Side-chain changes in a minibinder designed against bacterial UbiE

The target was UbiE, a bacterial C-methyltransferase of ubiquinone and menaquinone biosynthesis, with the sequence: MSENVKLNADRFLGFADIYSNSRPKSPEKVKEILLNYLGRNPLLVIDLGCGTGLSTAIWSDVSRRVIGIEPSMDMQRIAKEKLADLGNVKFISAFSNDTGLDNNCADIITCSQSFHWMNPQQTLKEVSRLLTKGGVFAVYDYDWPPVCNWEAELAYSLLLEKVTEIESNHPNIKDSFVRWNKDKHLTNIKNSQEFRYVREIVFSNYENCNAHRLIELALSQGGLQAILKRDKDEINSYLIRFQEKILEIYGNTEFNIDFCYRLRIGIK

The site comprised the target's N-terminal segment and a helical region near its C-terminus, where hydrophobic side chains lie among charged and polar ones. The binder had 72 residues, arranged as four strands and a helix, and began as: DDKRYELTFEYGDKKIDIDAFVKSKIANIFIDGIIVSFAEFLLDDDLSDDEKEKEMREILEEIKEIIKKLLQ

A model of the two together, with the target as the first chain:
Amino acid sequence: MSENVKLNADRFLGFADIYSNSRPKSPEKVKEILLNYLGRNPLLVIDLGCGTGLSTAIWSDVSRRVIGIEPSMDMQRIAKEKLADLGNVKFISAFSNDTGLDNNCADIITCSQSFHWMNPQQTLKEVSRLLTKGGVFAVYDYDWPPVCNWEAELAYSLLLEKVTEIESNHPNIKDSFVRWNKDKHLTNIKNSQEFRYVREIVFSNYENCNAHRLIELALSQGGLQAILKRDKDEINSYLIRFQEKILEIYGNTEFNIDFCYRLRIGIK
Amino acid sequence: DDKRYELTFEYGDKKIDIDAFVKSKIANIFIDGIIVSFAEFLLDDDLSDDEKEKEMREILEEIKEIIKKLLQ
Repeated sequence: MSENVKLNADRFLGFADIYSNSRPKSPEKVKEILLNYLGRNPLLVIDLGCGTGLSTAIWSDVSRRVIGIEPSMDMQRIAKEKLADLGNVKFISAFSNDTGLDNNCADIITCSQSFHWMNPQQTLKEVSRLLTKGGVFAVYDYDWPPVCNWEAELAYSLLLEKVTEIESNHPNIKDSFVRWNKDKHLTNIKNSQEFRYVREIVFSNYENCNAHRLIELALSQGGLQAILKRDKDEINSYLIRFQEKILEIYGNTEFNIDFCYRLRIGIK
Repeated sequence: DDKRYELTFEYGDKKIDIDAFVKSKIANIFIDGIIVSFAEFLLDDDLSDDEKEKEMREILEEIKEIIKKLLQ
């Protein structure tokens, strides 16, 4: 038997970065677009709801300073450790509606996969306070699942349907945070009347993948993880069925998947 | 057939459970309810049920030793 069990024992010790290697990197297209709209290199970029810092780090080579805002102390601790080499990147424990930073200090403010966790009216007021004139606010998210194979996409959707069913039958698993609809992001930015130009940009970004990575992307979903932690027996047969289908389709091959992004911007 | 393997051990004042759920070619491995790995057994026609059980128990013992190192 030549197969190695890939063990990520750091997951057991509670490191929040369990699946960070399977998730997509921040797409360079976002950086290109925002720098073009700004028309210069930024002096300060703020990344709201930065989590473990995947989307924060991309700004370190073009901005004089970068600040990640993350209320979770566990995620912030991991971000600080992972990005310690970047002398121009800092992390602050704060909520998006009250950062404690100075008026008109930021050239670019981003929310990567994070704005749906934030009160949009309160956050947009803080964003407007922080942005310099001509500064750029951007919210970007990718759609699930990524484009790969329609049978694999269907298998993922069926697994998520079971997750949703289990959540509805077990009120103790319910989401503990208020969540806002991603379809409303553009409308909320526009209706805030804080920006003189608002638009949506759609694009895709290819990444190399294999069956293992695709399965780990699914495992990274918080709803599935909550069920596995509480009652793995109820969901595990459905998870295995998903894993079997992905392995049947792809085996040991490498393939490309396409992450489809929606970038919503406002120029102050 | 669905098979389940368990290894429980103590380290300090903690009791740690390692569970493996095995079906067909897939083993999902959990430590205290957290999925930490999955494995596919590549079957060249192939491991018998006894050989699979032996390999799974060896894997669980290896995981136990890795956990002890991480907790020290």

All structures were computed, and every effect on binding was a computational judgement of the modelled interface, not a measurement. Each variant was made from, and compared with, the parent sequence, meaning the best design up to that point. Changes always refer to binder residues. The starting design could not be placed reliably on the target, so its residues had no assignable contacts.

The first variant carried I63L and I66Q in the helix, replacing one isoleucine with its isomer and another with a polar amide. The substitutions were predicted to reduce affinity for the target and were dropped. No dependable binding mode emerged, so contacts could not explain the result.

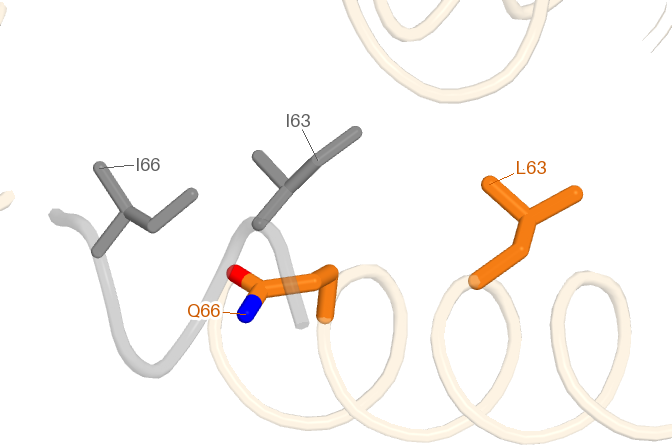
I63L and I66Q, with the old binder laid onto the new pose, old side chains gray and new ones orange; target residues, blue in close-ups, were too distant to draw. In every panel, a dashed line is a polar contact in that particular model; some don't hold up in repeat predictions, and the text doesn't count them.

F21Y added a hydroxyl to a ring on strand 2, while S37A removed one from strand 4. The modelled interface after these changes was plausibly less stable, and the parent sequence stood. The binder's position remained uncertain, leaving the role of either hydroxyl unknown.

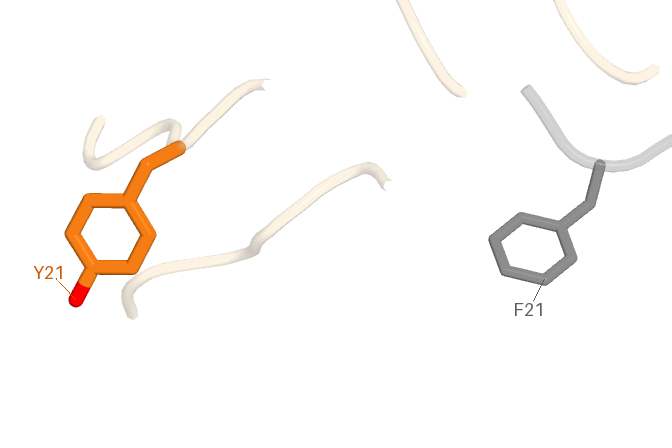
F21Y, with the old binder laid onto the new pose and no target residue near enough to draw.

S37G on strand 4 and I63A in the helix both shortened side chains. Adding them to the binder was expected to make binding weaker, and neither was kept. Glycine tends to destabilize strands and alanine offers less hydrophobic surface than isoleucine, but there was no reliable complex to support either explanation.

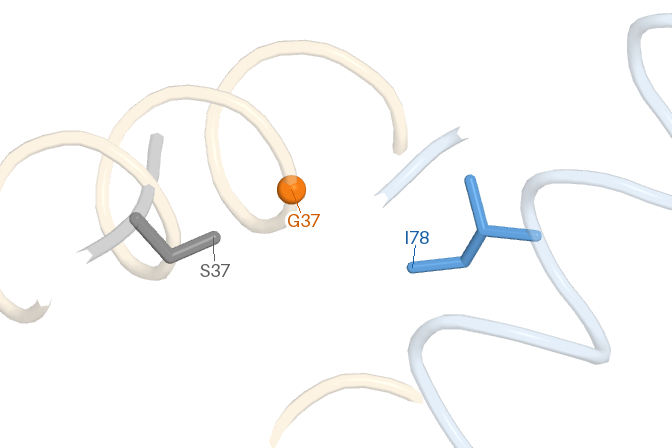
S37G near target I78, with the old binder laid onto the new pose.

I26Y on strand 3 and I34Q on strand 4 exchanged isoleucines for side chains capable of hydrogen bonding. The substitutions lowered predicted affinity and were discarded. The model did not settle on a placement, so no partners could be assigned to the new groups.

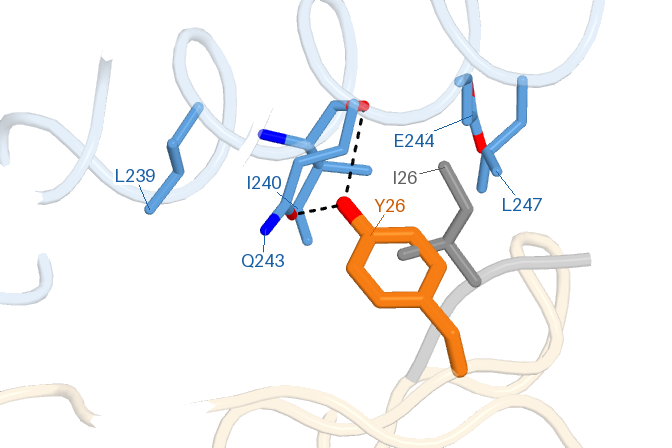
I26Y with target L239, I240, Q243, E244 and L247.

F21A removed the aromatic ring from strand 2, and G33L put a bulky side chain in a loop. The computed interface was plausibly less stable afterwards, and the parent sequence was retained. The loop may have needed the flexibility of glycine, although the binding geometry was too uncertain to tell.

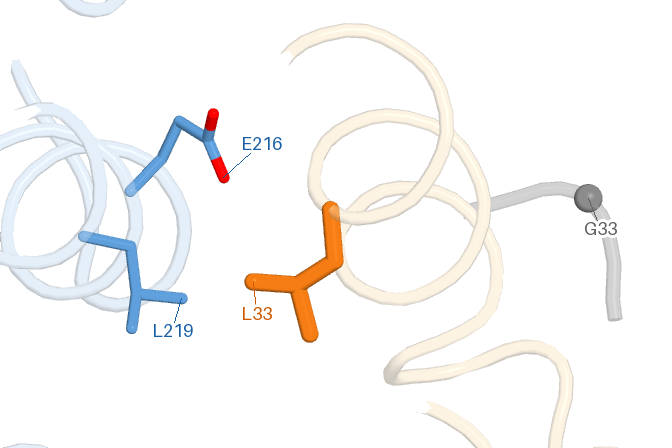
G33L with target E216 and L219, the old binder laid onto the new pose.

I34F on strand 4 and I59F in the helix replaced branched aliphatic side chains with aromatic rings. Adding them was expected to weaken binding, and they were set aside. The extra hydrophobic bulk produced no well-defined complex from which to infer a cause.

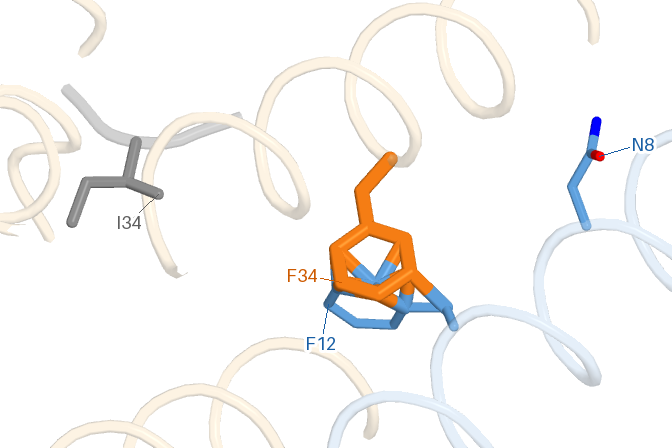
I34F with target N8 and F12, the old binder laid onto the new pose.

F21Y was next paired with V36R, which placed a long, positively charged side chain on strand 4. The substitutions were predicted to reduce affinity and were not kept. Contacts again offered no explanation, and because F21 had always changed alongside another residue, its own contribution was unresolved.

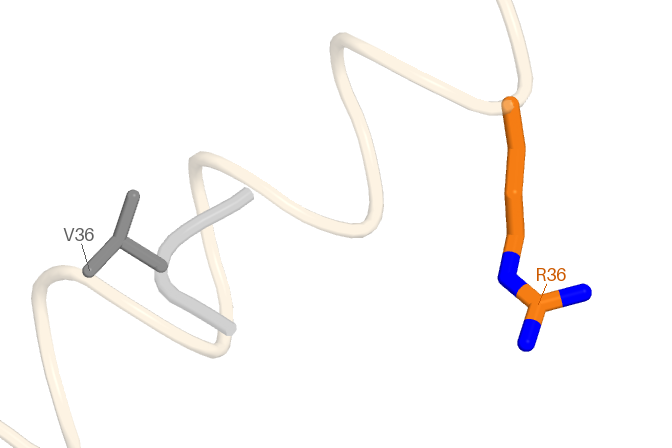
V36R, with the old binder laid onto the new pose and no target residue within drawing range.

R4L removed a positive charge from strand 1, and L42F enlarged a hydrophobic residue in the loop after strand 4. The predicted interface was plausibly less stable, so the parent sequence stayed. Without a trustworthy placement, the loss could not be traced to either position.

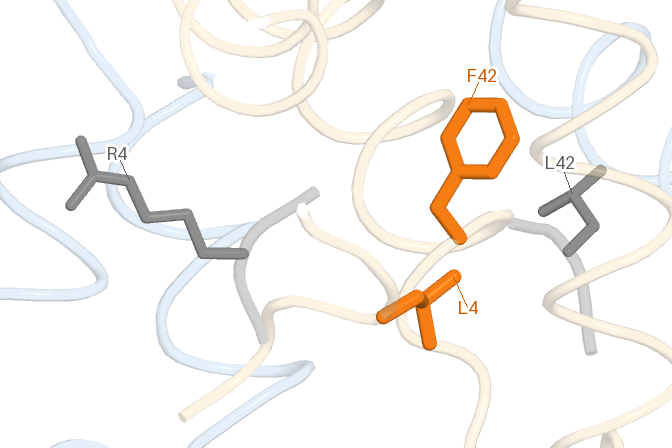
R4L and L42F, with the old binder laid onto the new pose and no target residue close enough to show.

K23E reversed a charge in a loop, and F30L exchanged a ring on strand 3 for a smaller aliphatic group. Binding was expected to be weaker with these changes, which were dropped. The binder still lacked a defined orientation, and the reason remained open.

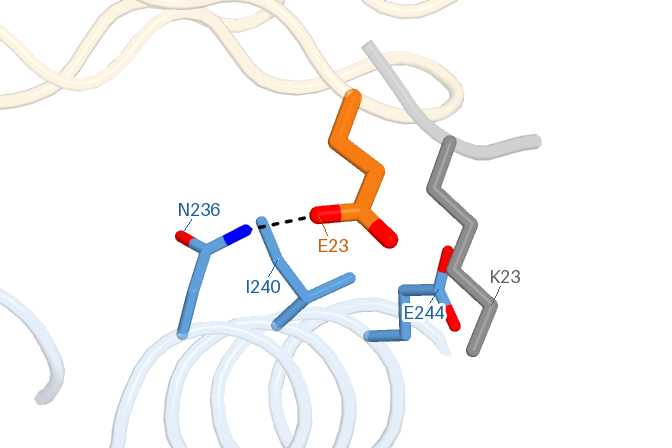
K23E with target N236, I240 and E244.

F41Y added a hydroxyl on strand 4, and E55F replaced an acidic helix residue with an aromatic one. The substitutions reduced computed affinity and were not carried forward. This complex was also too uncertain to interpret.

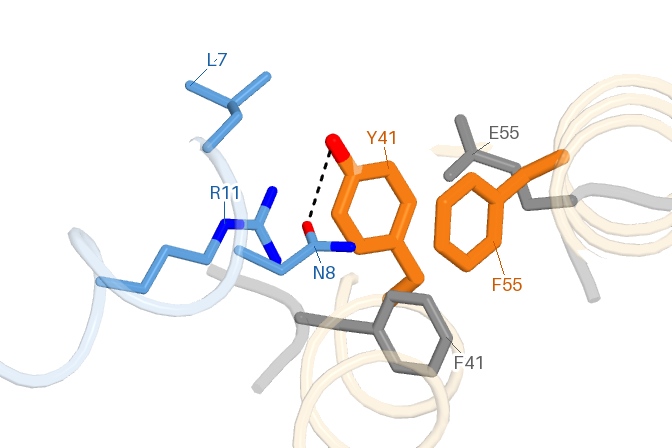
F41Y and E55F with target L7, N8 and R11, the old binder laid onto the new pose.

I35P introduced a proline on strand 4, and I59L altered the branching of a helix side chain. The modelled interface after these changes was plausibly far more stable, and this variant became the parent sequence. The binder now took a defined position, with P35 resting against target L219, Q225 and L228, while L59 only grazed target V5. Proline restricts the backbone and presents a compact nonpolar ring, which may have suited the patch formed by the two target leucines. The contacts made P35 the likelier contributor, but the two changes were not tested separately.

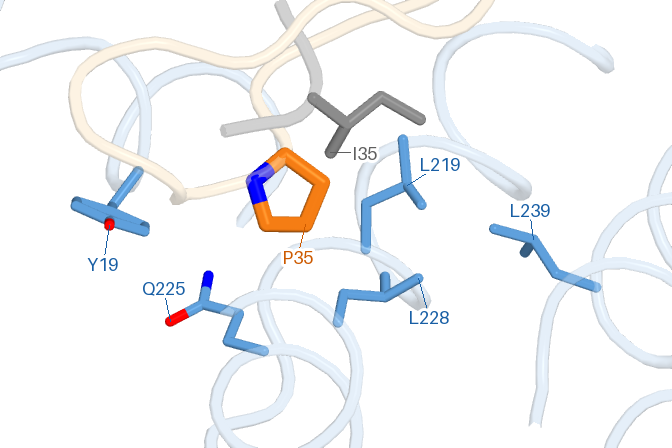
I35P with target Y19, L219, Q225, L228 and L239.

S24L and L70V were then made in the new parent sequence, where loop residue S24 lay against target E244 and helix residue L70 against target A9 and F12. Adding them was expected to make binding much weaker, and both were rejected. The binder could no longer be placed with confidence. Leucine was probably a poor neighbour for the target carboxylate, and valine, which is shorter and less suited to helices, may have failed to reach the target's nonpolar patch. Either could have accounted for the loss.

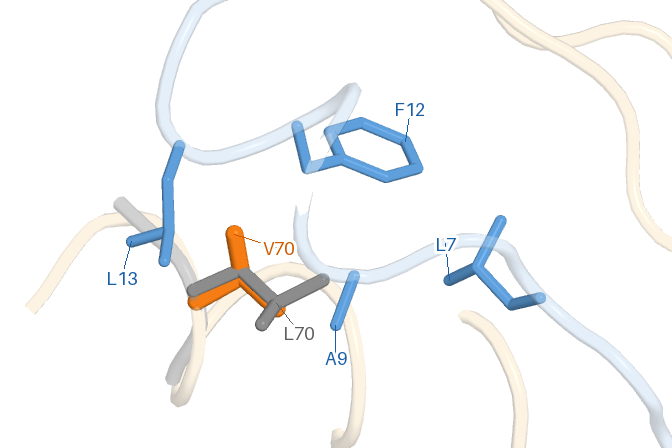
L70V with target L7, A9, F12 and L13.

P35I restored isoleucine at the position facing target L219, Q225 and L228, while E55K reversed the charge of a helix residue with no persistent target contact. The substitutions were predicted to reduce affinity greatly, and the parent sequence was retained. I35 still touched both target leucines and formed a backbone hydrogen bond to target Q225, but the binder shifted. Binder F21 gained contact with target K232, and binder K23 with target I240. Meanwhile, binder R4 lost its salt bridge to target D233, and binder D19 lost both its packing and its salt bridge with target K232. This suggested that proline helped hold an orientation in which those charges could pair, although an effect of E55K was not excluded.

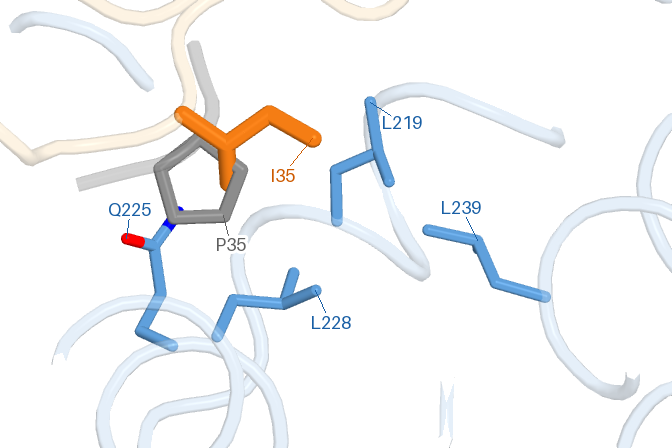
P35I with target L219, Q225, L228 and L239.

F21V and F38Q removed two aromatic rings. On strand 2, F21 had covered target N236 and I240, and on strand 4, F38 had nestled among target H212, I215 and L247. The computed interface was plausibly far less stable, and the variant was discarded. No reliable binding mode remained. Valine probably could not span the surface that F21 had covered, and glutamine would have brought a polar amide into a largely hydrophobic patch, but their shares of the loss were unknown.

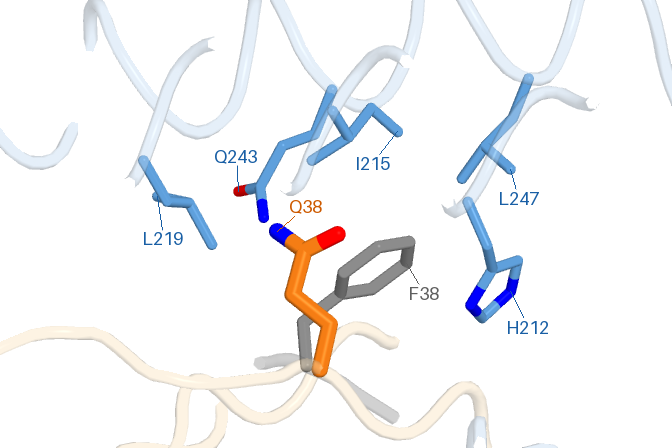
F38Q with target H212, I215, L219, Q243 and L247, the variant laid onto the earlier design's pose.

L42K was combined with E55K. Loop residue L42 had lain against target N4, with a hydrogen bond joining their backbones, whereas E55 had no consistent partner on the target. Adding the two lysines was expected to make binding tighter, and both were carried forward. K42 preserved the interactions with target N4 and added a hydrogen bond to the backbone of target E3, while K55 made no lasting contact. Lysine can pack through its aliphatic stem and donate hydrogen bonds at its tip, which may have secured the target's N-terminal segment, though L42K was not tested alone. The presence of E55K here also pointed to proline removal as the likelier cause of the earlier loss with P35I.

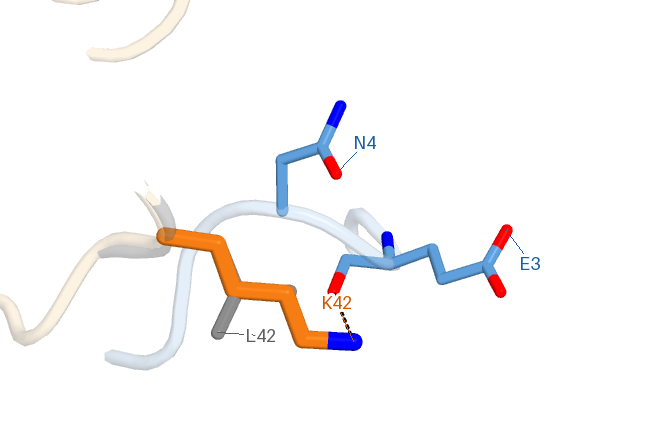
L42K with target E3 and N4.

The best design overall carried I35P, L42K, E55K and I59L. It had a confidently modelled interface and was predicted to bind far better than the starting design. Its sequence was: DDKRYELTFEYGDKKIDIDAFVKSKIANIFIDGIPVSFAEFKLDDDLSDDEKEKKMRELLEEIKEIIKKLLQ

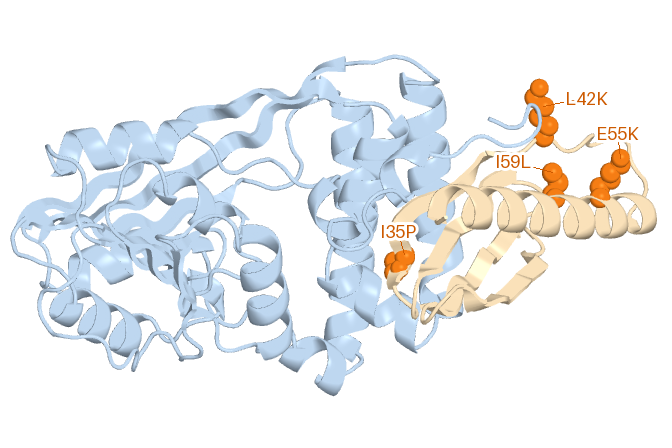
The whole final complex, with the target pale blue, the binder pale orange and side chains that differ from the start as orange spheres.

Taken together, the predictions favored a binder that engaged both parts of the site through strand 4. They favored proline at position 35 against target L219, Q225 and L228, and a large hydrophobic ring at position 38 against target H212, I215 and L247. On the other strands, binder F21, I26 and F30 extended the packing over the target's C-terminal helical region. Aliphatic side chains at binder helix positions 63, 66, 67, 70 and 71 covered target V5, L7, A9, F12 and F15.

Around this nonpolar core, the predictions favored matched polar groups: binder R4, D19 and E40 in salt bridges with target D233, K232 and K6, respectively, and binder S24, N28 and S37 in hydrogen bonds with target E244, Q243 and E216. The backbones of binder V36, E40 and K42 bonded to the target's N-terminal segment, with lysine at position 42 also reaching target E3. Several of these positions were never varied, and all changes came in pairs, so individual preferences remained inferences. Within that limit, the predictions argued against restoring isoleucine at position 35, replacing the rings at positions 21 and 38 with smaller or polar groups, and combining a bulky hydrophobic residue beside target E244 with a shorter side chain at position 70.